The target is a bacterial DUF4926 domain-containing protein.

Target sequence: MIQIHDYVAILEDIENTPVTRGTTGTVVSKLSDTHLLVEFSDSEGQVYEQIPIHRNNLLVLHQITEDLEVG

Starting nanobody, numbered sequentially: EVQLLESGGGEVQPGGSLRLSCAASGFQDDNDFYSWYRQAPGKQREWVSTIHDGYILNYAESVKGRFTISRDNAKNTLYLQMSSLRAEDTAVYYCAKFALSDDETSPIIPEKYWGQGTLVTVKP

Folding the sequences together gives this model.
Amino acid sequence: MIQIHDYVAILEDIENTPVTRGTTGTVVSKLSDTHLLVEFSDSEGQVYEQIPIHRNNLLVLHQITEDLEVG
Amino acid sequence: EVQLLESGGGEVQPGGSLRLSCAASGFQDDNDFYSWYRQAPGKQREWVSTIHDGYILNYAESVKGRFTISRDNAKNTLYLQMSSLRAEDTAVYYCAKFALSDDETSPIIPEKYWGQGTLVTVKP
């Protein structure tokens, strides 16, 4: 289940927006049983889009943090 | 025919206020998903605010506390109340709508519709 604050990748281009397959964003709201509001920011932190996206067009990205040992 | 028509732009002094309107017609979906964007001269278009379901309200950090998005469902009209206006708010303001299917079986790509824009000029 995709949840608010999940980091996600877009699986298909979104027409009439700059968001394309593989673009990443953050879930900011649940709109319905099928759609989530995803927020997209540029490298400077400026939000350039908020898009309602069907849950089947989202891939949840899990950041795996591992302790790295020197040597 | 689907249509979004902005109005209410104009010239204003710094610290002034304006209310922008966006009349929506012809949409067949019953989702209430609307946004405002703006594009300053020589810059890329930026997101300003989003409203869904009449009370889910989001704002760009640069406008929080100064701008208020709202909608009148009876008039099918979206509003952006702008106050404490600054020179950097000078831009063409666009309303936009995503047409959505709320269908479990449809991975429908949402279709975004844009208005023609209304110019807001804040005098230096």

All structures and changes in binding described here were predicted, not measured.

## Step 1

F98G + L100H + I109L, all in CDR3, was computed to be strongly unfavorable against the starting design, the first reference. Binder F98 had rested on target I51 and P52, L100 on P52, and I109 on target E12 and I14. The variant could not be placed reliably. Losing hydrophobic cover over P52 is a plausible cause, though no substitution was isolated.

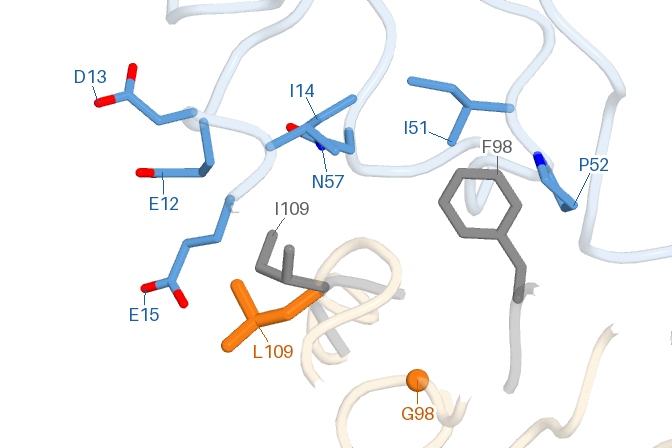
I109L and F98G near target E12, I14, I51 and P52, with old side chains gray, new ones orange and target residues blue. The close-ups each come from a single predicted structure, whose polar contacts are dashed; some don't hold up in repeat predictions, and the text doesn't count them.

## Step 2

F33M in CDR1 left the modelled interaction about the same, and the reference stayed. The phenylalanine had covered target L31, L37 and P52. Methionine met target H35 and P52 in a different binding orientation, so the tie did not show that the two side chains were interchangeable.

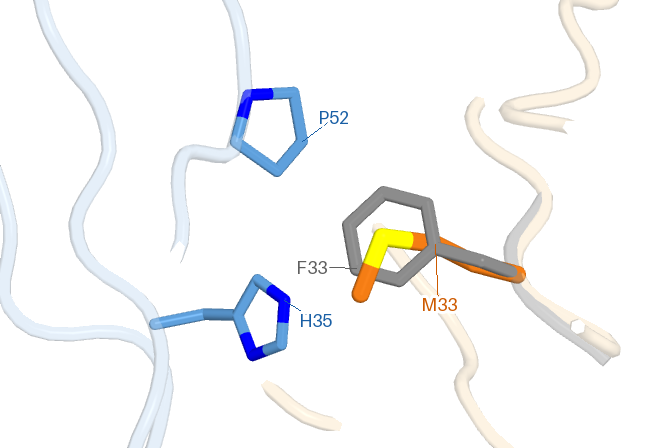
F33M beside target H35 and P52, with the old binder overlaid on the new pose.

## Step 3

The calculation disfavored D103G + I108L + K112G in CDR3 and gave no dependable pose. D103 and I108 had only grazed target T34 and N57, respectively. K112 had formed a salt bridge with target E49 and a backbone hydrogen bond to N16, making its loss the likeliest suspect.

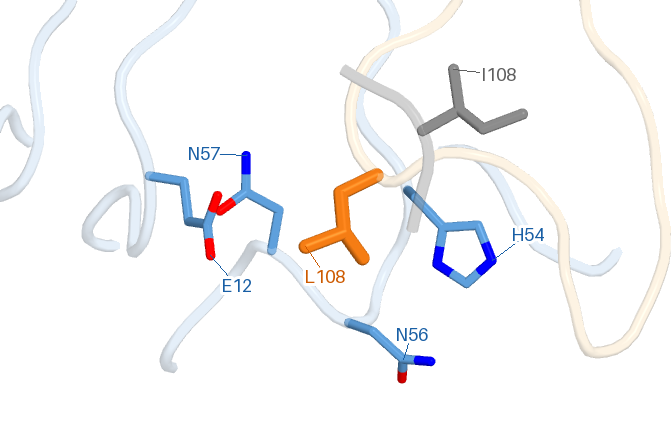
I108L near target E12, H54, N56 and N57.

## Step 4

With I108G, the modelled interaction got stronger, and this became the reference. Where isoleucine had brushed target N57, glycine hydrogen-bonded to it through the backbone, and binder K112 gained contact with target T17. Removing the branched side chain probably let CDR3 settle closer.

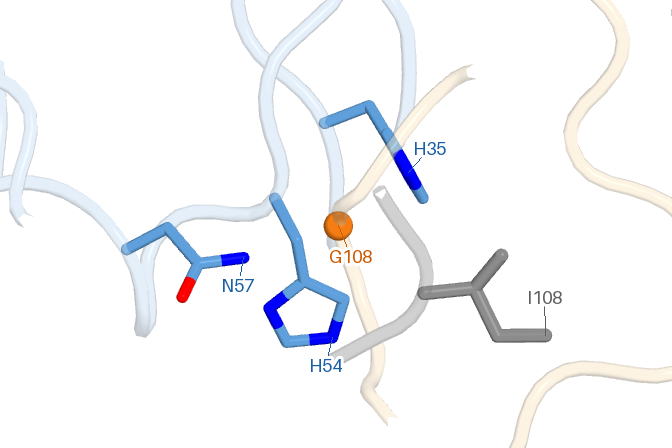
I108G near target H35, H54 and N57.

## Step 5

T50I + L100F + P110A was heavily disfavored by the calculation. In the reference, CDR2 residue T50 lightly touched target Q50, L100 lay against target H35 and P52, and P110 against target I14. The larger side chains may have crowded the interface, but without a reliable pose the cause remained open.

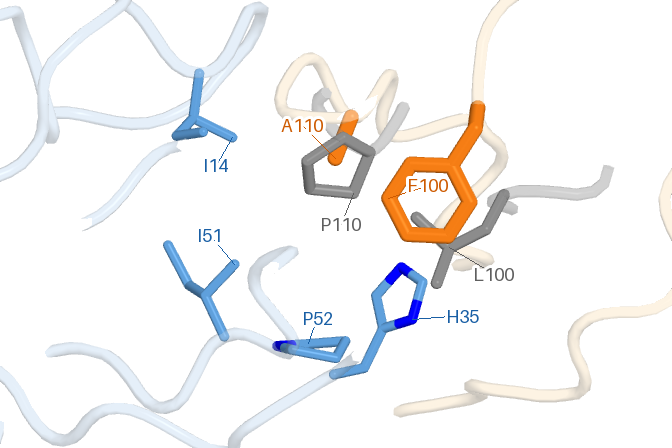
L100F and P110A near target I14, H35, I51 and P52.

## Step 6

I56E + N58T + F98D weakened the modelled interaction. The binder changed orientation, with T58 replacing its CDR2 neighbor at position 56 against target L31. F98 had reached target T17, I51 and P52, whereas aspartate kept only P52. A short, charged side chain probably suited that largely nonpolar patch poorly.

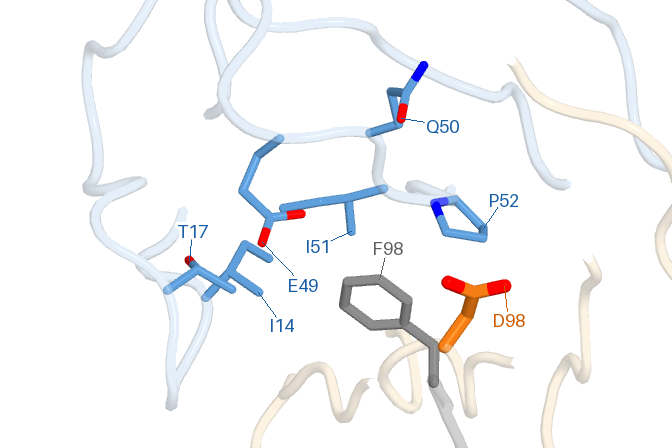
F98D near target T17, I51 and P52.

## Step 7

I109K was computed to be unfavorable. Isoleucine had packed against target E12, while lysine only skimmed E12, D13 and E15, forming no salt bridge despite their opposite charge. The backbone hydrogen bonds from binder G108 and K112 to target N57 and N16 also disappeared, suggesting a disturbed loop.

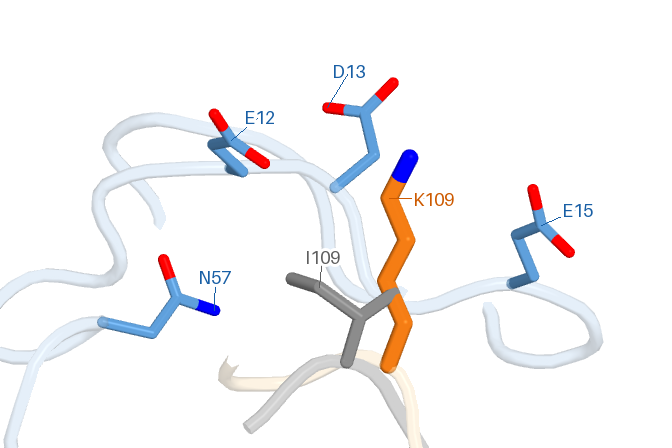
I109K near target E12, D13, E15 and N57.

## Step 8

The modelled interaction got weaker with P110L. Leucine kept proline's contact with target I14 and added P52, but the same two backbone hydrogen bonds were lost, as was binder F98's contact with target T17. In this version of CDR3, proline's rigidity may have been worth more than the extra packing.

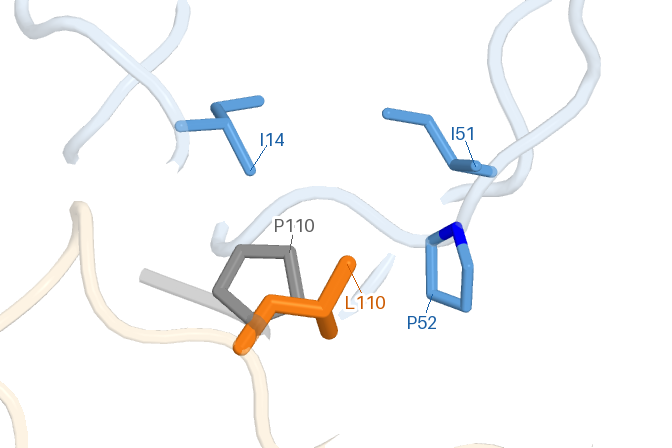
P110L beside target I14, I51 and P52.

## Step 9

I56A in CDR2 was favored by the calculation and joined I108G in the reference. Alanine gave up isoleucine's packing against target L31 and made no lasting contact of its own, but binder N58 gained a hydrogen bond to target Q50. Trimming one side chain apparently helped a neighbor engage.

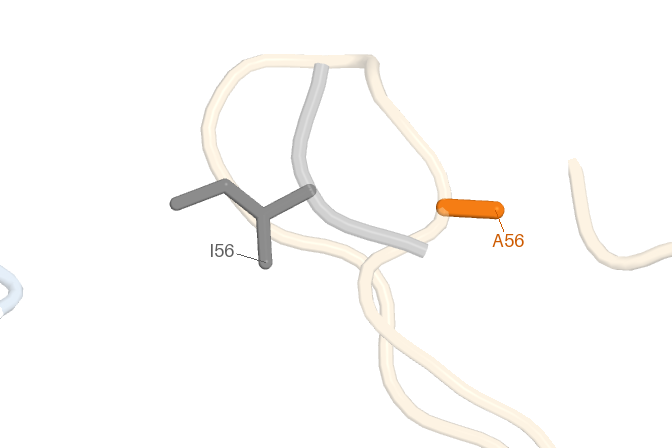
I56A, with the old binder overlaid on the new pose and no target residue close enough to draw.

## Step 10

F33V + F98Y + K112R was computed to be unfavorable. Valine no longer reached target L37, and tyrosine and arginine both lost target T17, although the E49 salt bridge survived. In the binder framework, E46 and W47 lost hydrogen bonds to target Q46 and V47, so the cost may have extended well beyond the substituted sites.

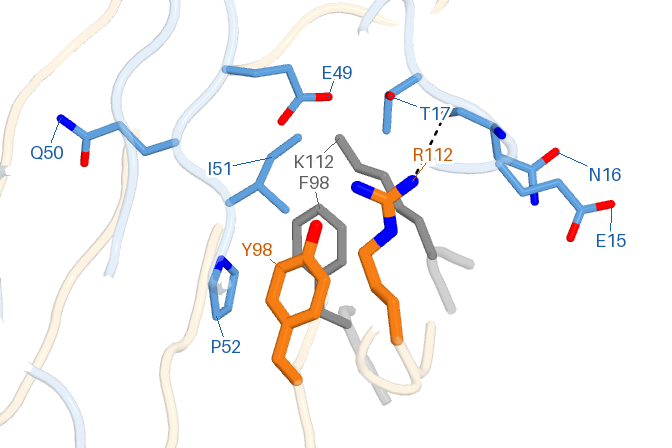
F98Y and K112R near target N16, T17, E49, I51 and P52.

## Step 11

F98Y + L100I + P110L made the modelled interaction much weaker. Isoleucine retained target H35 and P52, and L110 added target I51 and P52, but tyrosine again missed T17. Binder G108 lost its bond to target N57, and I109 its packing against target E12. Enlarging both 98 and 110 over one patch may have displaced the loop.

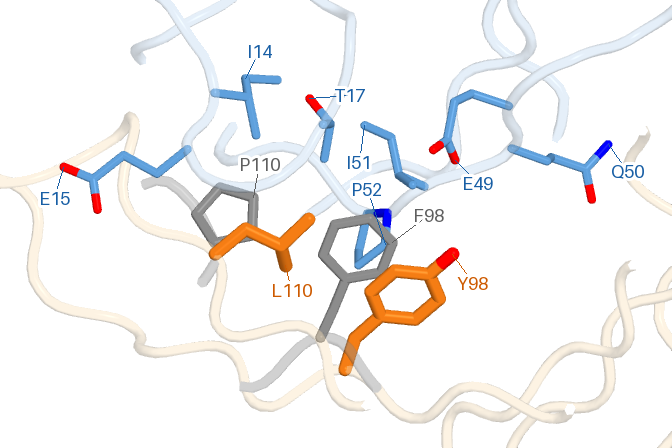
F98Y and P110L near target I14, T17, I51 and P52.

## Step 12

L100I + S106D + P107S was computed to be favorable, and all three entered the reference. Position 107 moved from target N56 to H54 and took over G108's backbone bond to target N57. D106 only brushed target H54, I100 kept P52 but not H35, and P110 loosened from target I14. Replacing proline plausibly let the loop rearrange, though its contribution was not isolated.

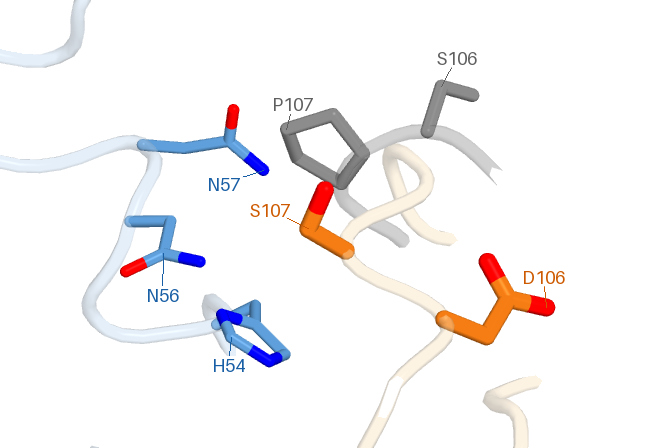
P107S and S106D near target H54, N56 and N57.

## Step 13

The calculation strongly disfavored L57V + D106S + I109K. The first two removed only glancing contacts. I109, however, had packed against target E12, I14 and N57, and lysine again hardly engaged the acidic loop. That loss probably contributed, along with the broken hydrogen bond between binder N58 and target Q50.

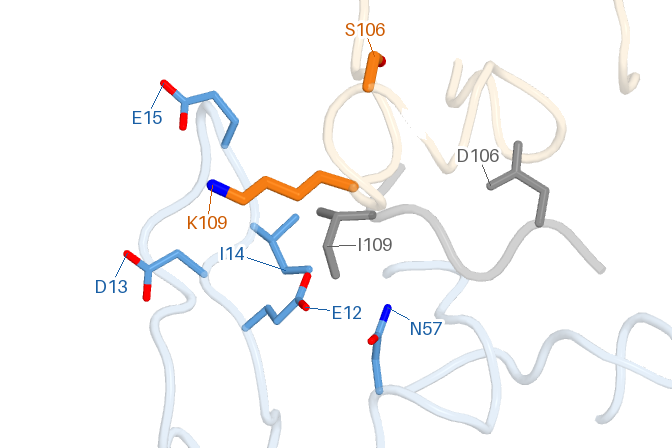
I109K and D106S near target E12, I14, E15 and N57.

## Step 14

With F33V + I100F + K112R, the modelled interaction weakened. F100 added target L31 and H35, but valine lost target L37, arginine kept only the E49 salt bridge, and the binder shifted. The framework bonds to target Q46 and V47 broke as in step 10, which shared F33V and K112R.

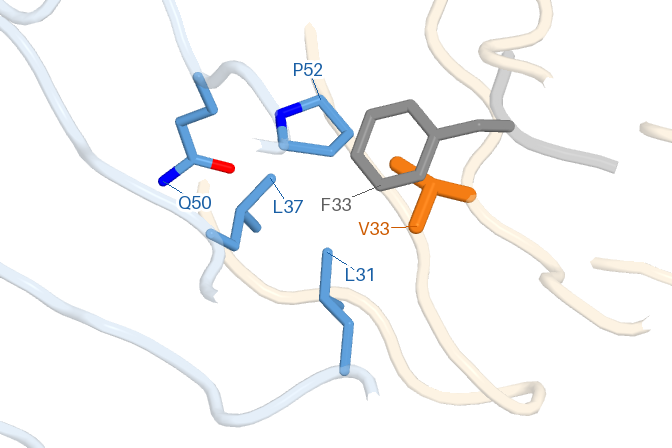
F33V near target L31, L37, Q50 and P52.

## Step 15

I109R + P110L + K112R strengthened the modelled interaction and became the reference. R109 traded isoleucine's contacts for packing against target E15, which also formed hydrogen bonds with the backbones of binder G108 and L110. Leucine covered target I14, I51 and P52, which proline had only grazed, while R112 kept the salt bridge to target E49 but lost N16 and T17.

P110L had been disfavored alone, so its effect appeared to depend on the surrounding loop. The framework bonds survived K112R here, pointing toward F33V as the cause of their earlier loss.

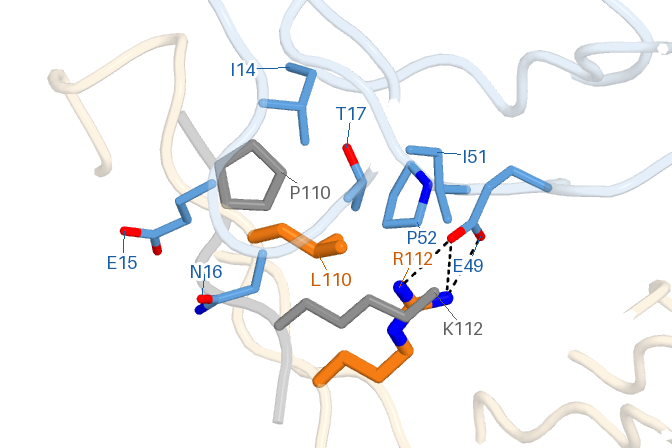
K112R and P110L near target I14, E15, E49, I51 and P52.

## Step 16

F33L + N58V + I100L was disfavored by the calculation. L33 kept target L31 but lost L37 and P52, and valine could not reproduce N58's hydrogen bond to target Q50. L100 exchanged target H35 for L31, while binder R109 and L110 lost their hold on target E15. Any of these losses could have contributed.

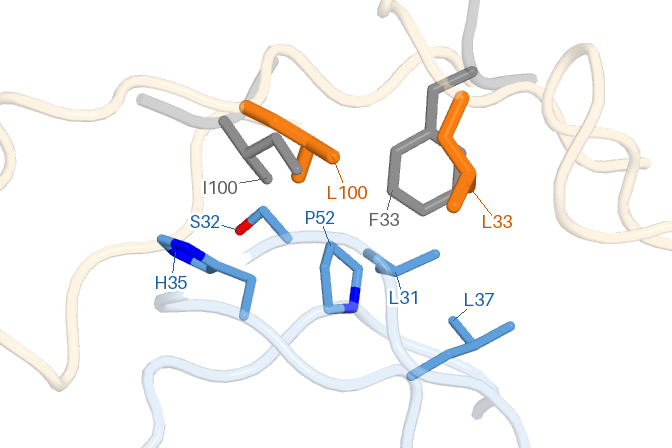
I100L and F33L near target L31, H35, L37 and P52.

## What the predictions favor

The best design came from step 15 and was predicted to bind far better than the start. It carried I56A + L100I + S106D + P107S + I108G + I109R + P110L + K112R.

Final sequence: EVQLLESGGGEVQPGGSLRLSCAASGFQDDNDFYSWYRQAPGKQREWVSTIHDGYALNYAESVKGRFTISRDNAKNTLYLQMSSLRAEDTAVYYCAKFAISDDETDSGRLERYWGQGTLVTVKP

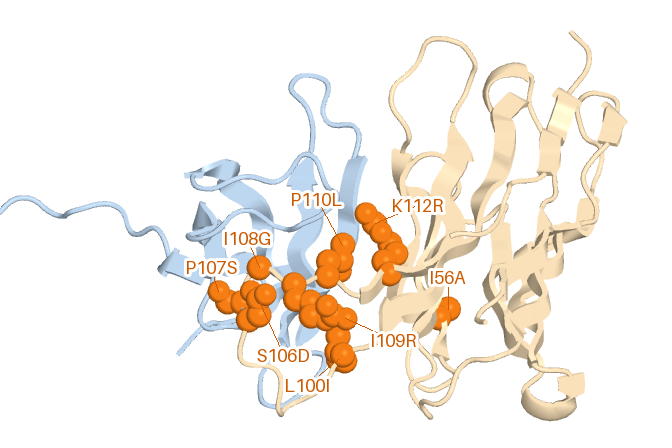
The final complex, with the target pale blue, the binder pale orange and side chains changed from the start as orange spheres.

The predictions favored hydrophobic cover over target L31, L37, I51 and P52, supplied by phenylalanines at binder positions 33 and 98 and an aliphatic residue at 100. Around that patch, binder Y37 and the positive residues at 45 and 112 held target E49, polar T50 and N58 bonded to target Q50, and framework E46 and W47 paired with target Q46 and V47.

Small residues were favored at binder positions 56 and 108 and, in combination, at 107, each time with a new hydrogen bond. Leucine at 110 was favored only alongside R109 and R112 in the remodelled CDR3, whose backbone bonded to target E15 and N57.

The calculations argued against lysine at 109, despite the nearby acidic residues. They also disfavored combinations that replaced F98, put valine or leucine at 33, put a ring at 100, or removed the charge at 112. Added bulk generally fared poorly when it cost backbone hydrogen bonds without making new ones.